# Mutations in a minibinder against translation initiation factor IF-1

An isoleucine on a strand near the amino terminus of translation initiation factor IF-1 lay at the centre of the modelled binding site, between a charged loop and a patch of nonpolar side chains. Every structure and binding outcome described here was computed, and none was measured.

Target sequence: MAKKEDTIVLEGRVEELLPGMHFRVMLENGVPITAHLCGKMRMSNIRLLVGDRVTVEMSTYDLTKARVVYRHR

Starting binder sequence: GSTFEFILRIRSEDTGKEYRVRVRIDLNTGRAILISESGEELEPRHRRIAYRFARFVLRPRAKREREREEEEEEHQ

Backbone model:
């Protein structure tokens, strides 16, 4: 049971496109973060644009590692 | 206002259950108060996650961006 991992789940909007396929996302709680596309979305050639609504997951072990896992239509 | 408040959603990967924690931060002292939205007692691990996230939120944006850039350079 020591290997269980919890994930922080947040909603936000893409605020800025950054180099290296990273994105500044303004979270619904008013916090800006930097996130990258998860591997599944990257392999599917998903492109994010400013204003897109997204779901972001953050590792509880490293809060600097945030991933976009879903783009809302 | 001297307080900053938000809802933190934590999903347990082994059960899929989602927990909602209201985090209230006093901007003058930097203290965080955690309130379970479900009425259930917060598990110690969820308390730790909430406190760590509160500290992350209080860091200046420029500092958070520099820390991320430094990690990327270290993993070239």
């Amino acid at each position: 049971m020591a290997k269980k991992e919890d994930t922080i789940v947040l909603e936000g909007r893409v605020e800025e496109l950054l180099p290296g396929m990273h994105f500044r996302v303004m979270l619904e709680n008013g916090v800006p973060i930097t996130a990258h596309l998860c591997g599944k979305m990257r392999m599917s050639n998903i492109r994010l644009l400013v204003g897109d609504r997204v779901t972001v997951e953050m590792s509880t072990y490293d809060l600097t590692k945030a991933r976009v896992v879903y783009r809302h239509r | 206002g001297s307080t900053f408040e938000f809802i933190l959603r934590i999903r347990s990967e082994d059960t899929g259950k989602e927990y909602r924690v209201r985090v209230r931060i006093d901007l003058n002292t930097g203290r965080a108060i955690l309130i379970s939205e479900s009425g259930e007692e917060l598990e110690p691990r969820h308390r730790r996650i909430a406190y760590r996230f509160a500290r992350f939120v209080l860091r200046p944006r420029a500092k958070r961006e520099r820390e991320r850039e430094e990690e990327e350079e270290e993993h070239q």

The first strand of the 76-residue binder paired with the target backbone at Thr7 and Val9, while its helix covered the central isoleucine, target Ile8. All mutations were in the binder. Each mutant was made from, and compared with, the working design, meaning the best design up to that point.

## The helix over target Ile8 and Leu63

The first mutant changed isoleucine 49 to valine, arginine 52 to lysine and glutamate 71 to arginine. Binder Ile49 had rested against target Asp6, Ile8 and Thr60, Arg52 had hydrogen-bonded to the target backbone at Thr60 and Tyr61, and Glu71 had no stable partner. Predicted affinity was essentially unchanged, and the working design was retained. The valine still reached target Ile8 and Thr60, while the lysine bonded to Thr60 and touched Leu63, suggesting that these conservative replacements preserved enough of the fit.

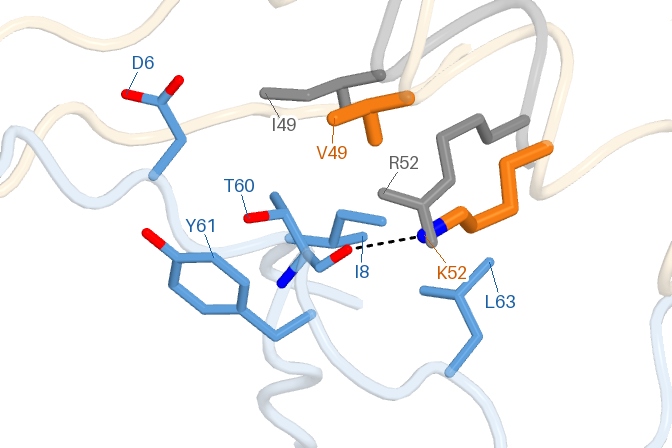
Isoleucine 49 to valine and arginine 52 to lysine, with old side chains gray, new ones orange, and target Asp6, Ile8, Thr60, Tyr61 and Leu63 blue. Throughout, dashed lines are the polar contacts of just the one model drawn; the text goes by what most predictions agree on, which may be fewer bonds.

Isoleucine 49 to aspartate was then paired with phenylalanine 56 to serine, replacing a ring that had contacted target Ile33, Met58 and Leu63. Predicted affinity fell sharply. No reliable pose emerged, probably because two hydrophobic contacts had given way to small polar groups.

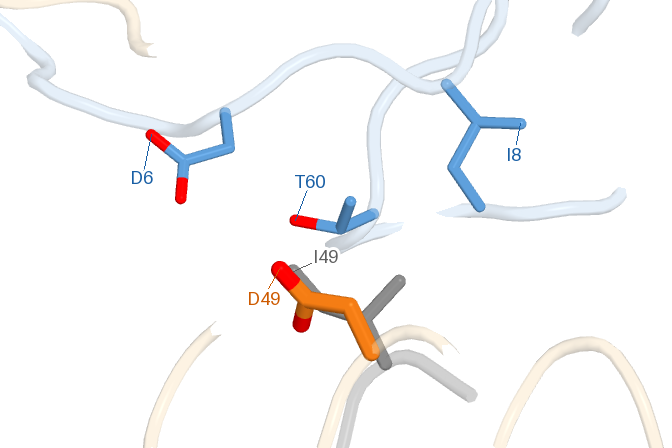
Isoleucine 49 to aspartate, with target Asp6, Ile8 and Thr60.

Phenylalanine 56 to histidine came with arginine 68 to glutamate and glutamate 72 to leucine. The arginine had grazed target Thr64, and the glutamate had made no lasting contact. The set was predicted to be damaging. Binder His56 retained only target Leu63, and this reduced packing may have outweighed a new hydrogen bond from binder His46 to target Asp6.

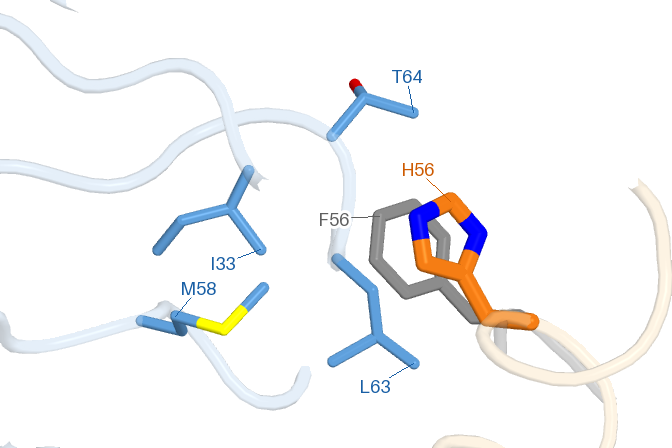
Phenylalanine 56 to histidine, with target Ile33, Met58, Leu63 and Thr64.

Isoleucine 49 to histidine and phenylalanine 56 to leucine again altered the side chains over target Ile8 and Met58. The result was a predicted loss. The histidine hydrogen-bonded to target Asp6 but left Ile8, and the leucine reached target Val31 and Leu63 but not Ile33 or Met58. Poorer coverage of the nonpolar patch was a plausible cause.

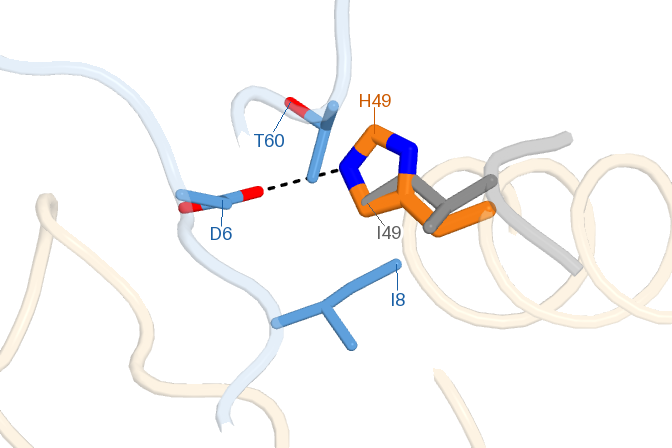
Isoleucine 49 to histidine, with target Asp6, Ile8 and Thr60.

## The target's amino-terminal loop and adjoining strand

Isoleucine 10 to glutamate, glutamate 13 to arginine and arginine 45 to isoleucine were combined. Binder Ile10 had touched target Asp6, Glu13 had contacted target Glu5 and Thr7, and Arg45 had formed a salt bridge with target Asp6. A large predicted loss followed, and the binder could not be placed with confidence. Adding an acid near that aspartate while removing its positive partner may have caused repulsion.

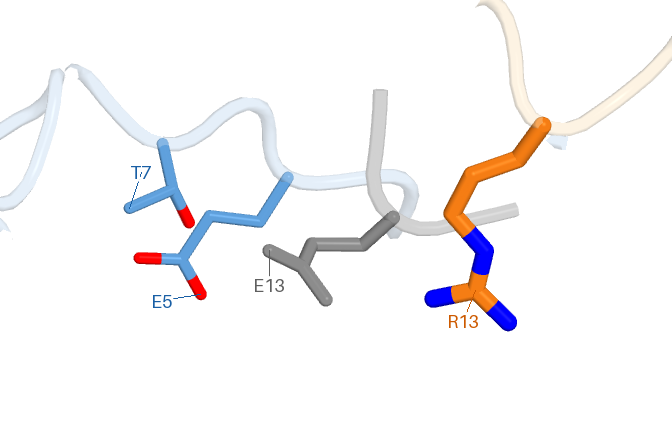
Glutamate 13 to arginine, laid onto the earlier design's pose, with target Glu5 and Thr7.

Leucine 8 to methionine replaced a side chain that only brushed target Ile8 and Leu10, while arginine 52 to histidine replaced the hydrogen-bond donor to target Thr60 and Tyr61. Predicted affinity rose, and this mutant became the working design. In a shifted pose, the methionine lay against target Ile8 and the histidine against target Leu63. Binder Phe6 also reached target Leu10 and Leu27, and binder Glu5 gained a backbone hydrogen bond with target Asn29. Better nonpolar packing apparently outweighed contacts lost around the target's amino-terminal loop, although neither mutation was tested alone.

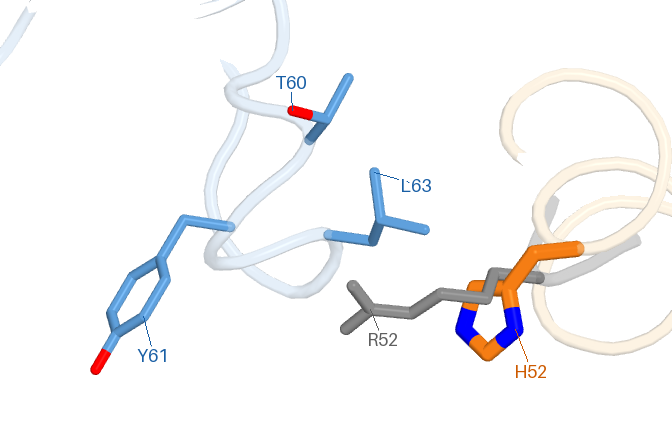
Arginine 52 to histidine, with target Thr60, Tyr61 and Leu63.

The next mutant carried phenylalanine 4 to valine, glutamate 13 to tyrosine and phenylalanine 53 to leucine. On the target, the old residues had respectively contacted Asn29 and Val31; Lys4, Glu5 and Asp6; and Ile8, Leu10, Met58 and Leu63. The combination was predicted to be tolerated but was not kept. The valine made no stable contact and the leucine lost target Leu10, losses perhaps offset by the tyrosine lying along the target loop.

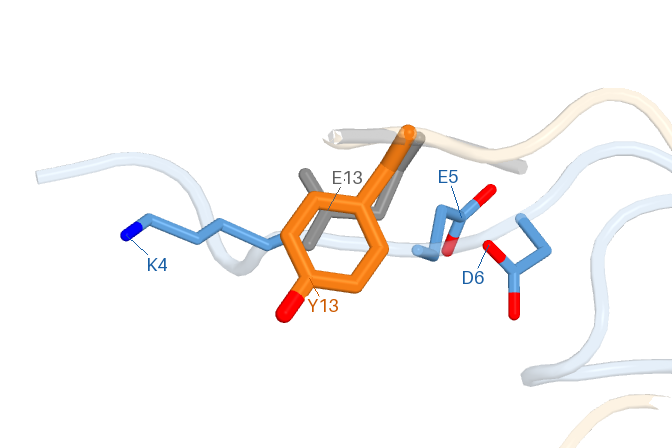
Glutamate 13 to tyrosine, with target Lys4, Glu5 and Asp6.

Isoleucine 10 to leucine, phenylalanine 53 to histidine and arginine 61 to glutamate affected a marginal contact with target Asp6 and Thr7, the ring on the nonpolar patch, and a contact with target Val31. Predicted affinity fell steeply, leaving no dependable pose. A polar imidazole may have suited the patch poorly, but the other mutations could also have contributed.

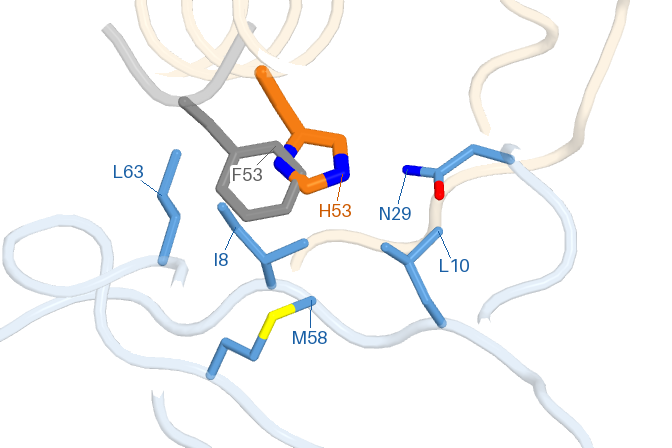
Phenylalanine 53 to histidine, with target Ile8, Leu10, Asn29, Met58 and Leu63.

Arginine 9 to histidine and arginine 11 to tyrosine accompanied glutamate 65 to methionine. The arginines had formed salt bridges with target Glu11 and Glu57, respectively, and the glutamate had touched target Pro32. This mutant was predicted to be severely damaging. Strand pairing persisted and the methionine met target Gly30 and Pro32, but both salt bridges disappeared, suggesting that this acidic face favored positive partners.

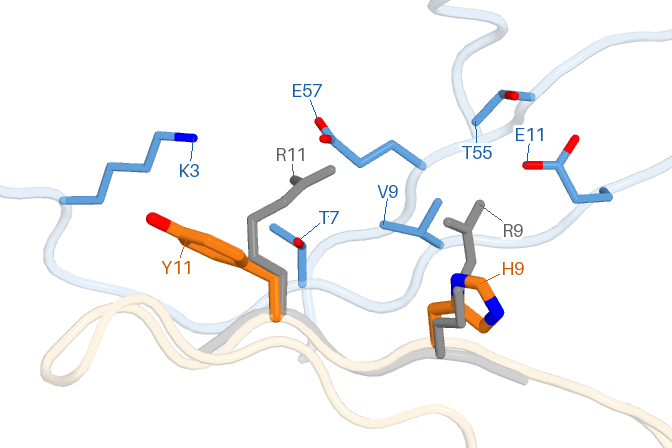
Arginine 9 to histidine and arginine 11 to tyrosine, with target Thr7, Val9, Glu11 and Glu57.

Glutamate 13 to glycine removed the side chain beside target Lys4 and Glu5, while isoleucine 25 to valine shortened a second-strand residue with no stable target contact. Predicted affinity fell. The glycine kept the backbone hydrogen bond to target Asp6, but binder Phe4 and Glu5 lost their contacts around target Asn29. The contacts did not reveal which mutation was responsible.

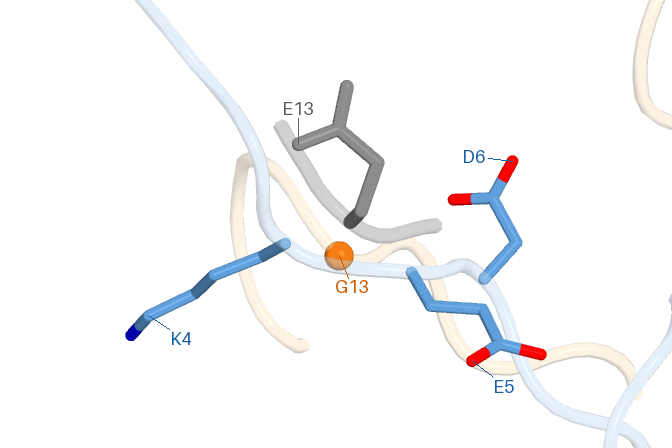
Glutamate 13 to glycine, with target Lys4, Glu5 and Asp6.

Glutamate 13 to glycine recurred with threonine 3 to glutamate and isoleucine 7 to lysine. The threonine had lacked a target partner, and the isoleucine had only skimmed target Asn29. The three gave a predicted gain and were carried forward. No new contact explained it, and the opposite outcomes of the two glycine mutants pointed to an influence of the accompanying mutations.

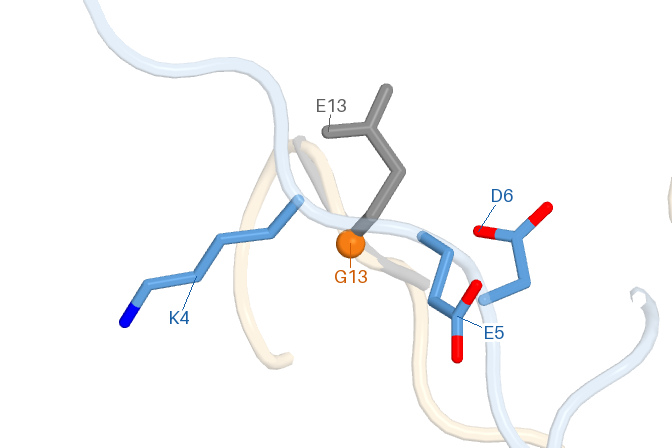
Glutamate 13 to glycine, with target Lys4, Glu5 and Asp6.

## The helix from target Asp6 to Pro32

Glycine 13 to aspartate, arginine 45 to asparagine and phenylalanine 53 to tyrosine came next. The glycine backbone and the arginine's charge had both engaged target Asp6, while the ring had covered target Ile8, Leu10 and Met58. There was a predicted loss. The aspartate touched target Lys4 and Glu5, the tyrosine added target Leu63, and the salt bridge vanished. Returning an acid to the target's acidic loop residues without the arginine may have been unfavorable.

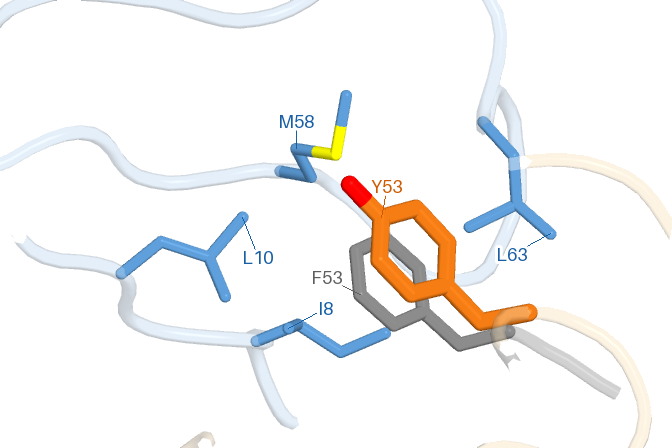
Phenylalanine 53 to tyrosine, with target Ile8, Leu10, Met58 and Leu63.

A related mutant combined arginine 45 to glutamine, phenylalanine 53 to tyrosine and glutamate 65 to leucine. That glutamate had been paired with target Arg24 and had touched Pro32. The set was predicted to be advantageous and became the working design. The tyrosine covered target Ile8, Leu10 and Leu63 and hydrogen-bonded to Asn29, which binder Leu58 and Arg61 now also engaged. These contacts may have more than repaid the salt bridges lost at binder positions 45 and 65, although the tyrosine alone could not be credited.

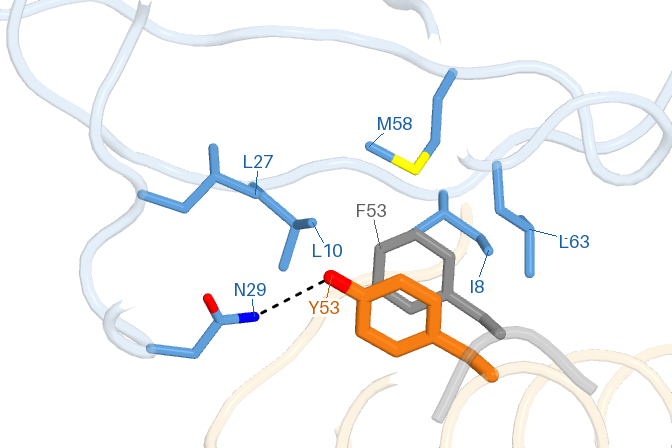
Phenylalanine 53 to tyrosine, with target Ile8, Leu10, Leu27, Asn29, Met58 and Leu63.

Isoleucine 10 to valine, phenylalanine 56 to histidine and arginine 68 to glutamate followed. The isoleucine had grazed target Thr7, and the other two by now had no persistent contact. Predicted affinity held level, and the working design stayed. The valine and histidine only brushed target Thr7 and Leu63, respectively. Histidine was probably easier to accept than before because binder Phe56 had already left the patch.

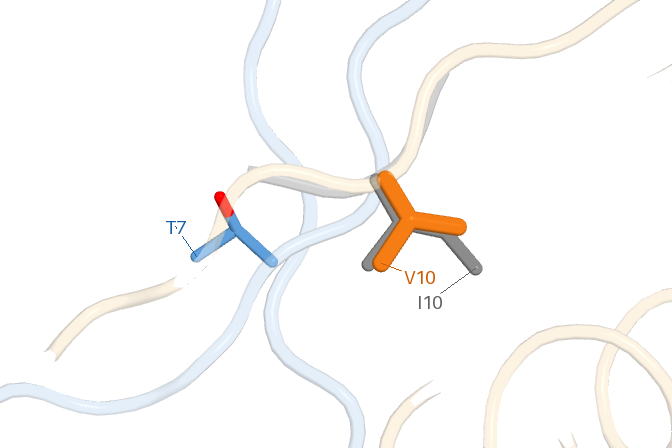
Isoleucine 10 to valine, with target Thr7.

Phenylalanine 6 to tyrosine, isoleucine 49 to valine and arginine 61 to histidine were made together. The phenylalanine had touched target Asn29, and the isoleucine target Asp6, Ile8 and Thr60. The arginine had bonded to the target Asn29 backbone while lying across Gly30 and Val31. Predicted affinity fell markedly. The histidine bonded to target Gly30 instead, binder Tyr53 lost target Leu10 and Asn29, and binder Leu58 also left Asn29. Because the valine had been tolerated earlier, disruption around this asparagine seemed the likelier cause.

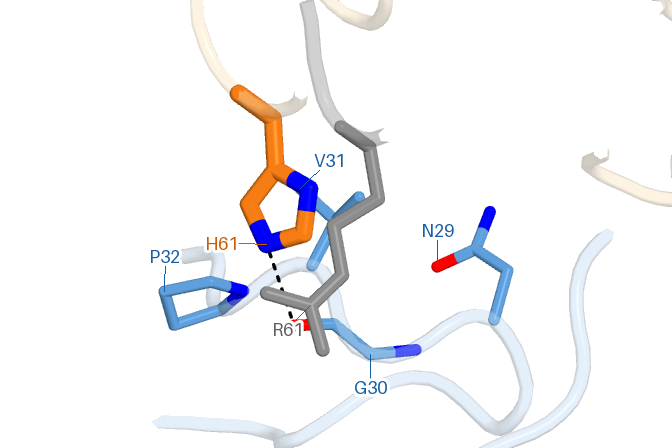
Arginine 61 to histidine, with target Asn29, Gly30, Val31 and Pro32.

Isoleucine 49 to leucine, histidine 52 to tyrosine and leucine 58 to valine changed side chains resting on target Ile8, Leu63 and Asn29, respectively. They were predicted to be tolerated but were not adopted. Each replacement kept that partner, which probably explained the similar result.

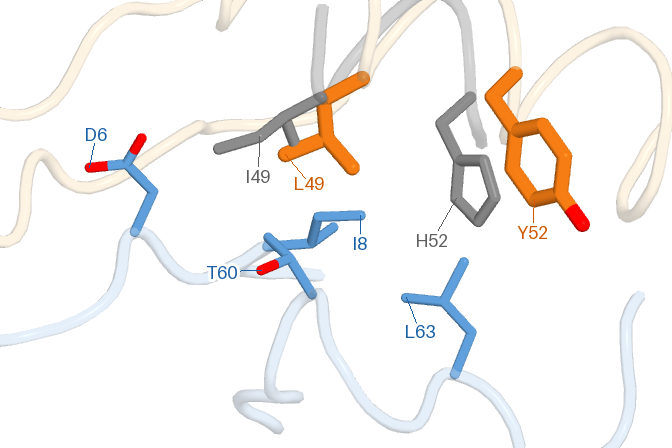
Isoleucine 49 to leucine and histidine 52 to tyrosine, with target Asp6, Ile8, Thr60 and Leu63.

## The flanks of the helical contact

Arginine 68 to glutamate, glutamate 72 to leucine and glutamate 74 to leucine involved residues without stable target contacts. Neither a predicted gain nor a loss resulted, and the working design was kept. The new side chains also found no partner, consistent with this stretch lying outside the interface.

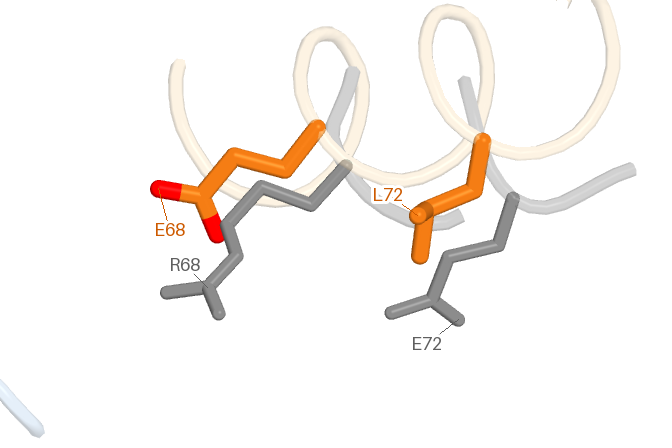
Arginine 68 to glutamate and glutamate 72 to leucine, with no target residue near enough to be drawn.

Glutamine 45 to asparagine was paired with isoleucine 49 to glutamate. The glutamine had scarcely reached target Asp6, whereas the isoleucine had sat against target Asp6, Ile8 and Thr60. The predicted loss was large. Although the asparagine hydrogen-bonded to target Asp6, the glutamate brought a like charge beside it and lost target Ile8. Repulsion and lost hydrophobic packing were the likely causes, in line with the earlier aspartate mutant at position 49.

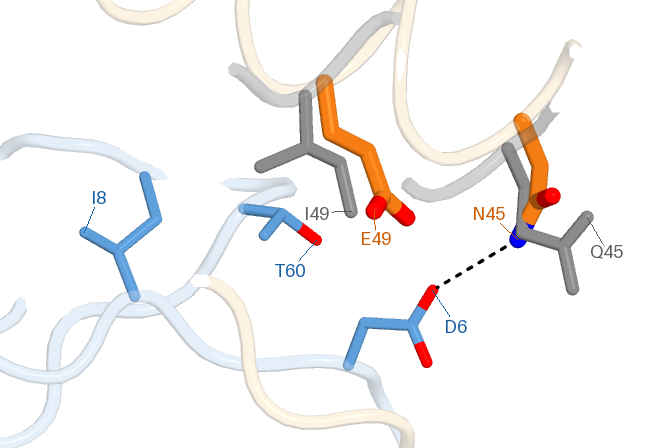
Isoleucine 49 to glutamate and glutamine 45 to asparagine, with target Asp6, Ile8 and Thr60.

## The whole interface

The best design showed a large predicted gain over the start and had a confidently modelled interface. It carried Met8 and His52, then Glu3, Lys7 and Gly13, and then Gln45, Tyr53 and Leu65 from the successive working designs.

Final binder sequence: GSEFEFKMRIRSGDTGKEYRVRVRIDLNTGRAILISESGEELEPQHRRIAYHYARFVLRPRAKRLREREEEEEEHQ

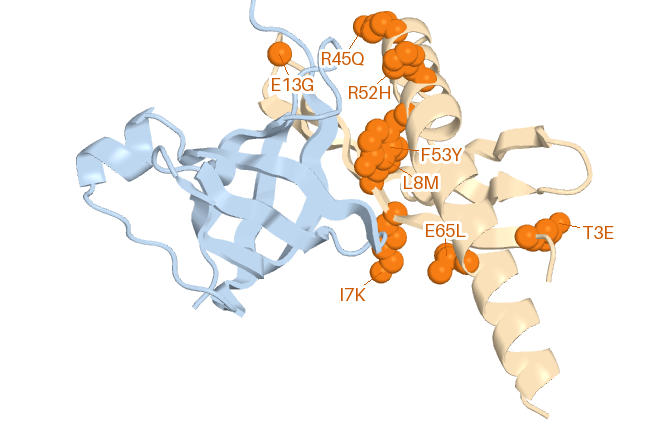
The final complex, with the target pale blue, the binder pale orange and side chains that differ from the start as orange spheres.

The predictions favored a binder strand paired with target Thr7 and Val9, bearing arginines at positions 9 and 11 toward the target's acidic face. Over target Ile8, Leu10 and Leu63, they favored nonpolar cover: methionine at binder position 8, an aliphatic side chain at 49, a ring at 52 and a large, mostly hydrophobic residue at 53. In the best design, binder Tyr53 also hydrogen-bonded to target Asn29, which was further held by binder Phe6, Leu58 and Arg61.

Because mutations came in groups, these preferences remained inferences. The predictions argued against acids or histidine at binder position 49, histidine at 53, loss of both strand arginines, and disruption of the contacts around target Asn29. Phenylalanine at binder position 56 appeared to matter while it lay on the nonpolar patch, whereas the mutations from position 68 onward offered no evident predicted benefit.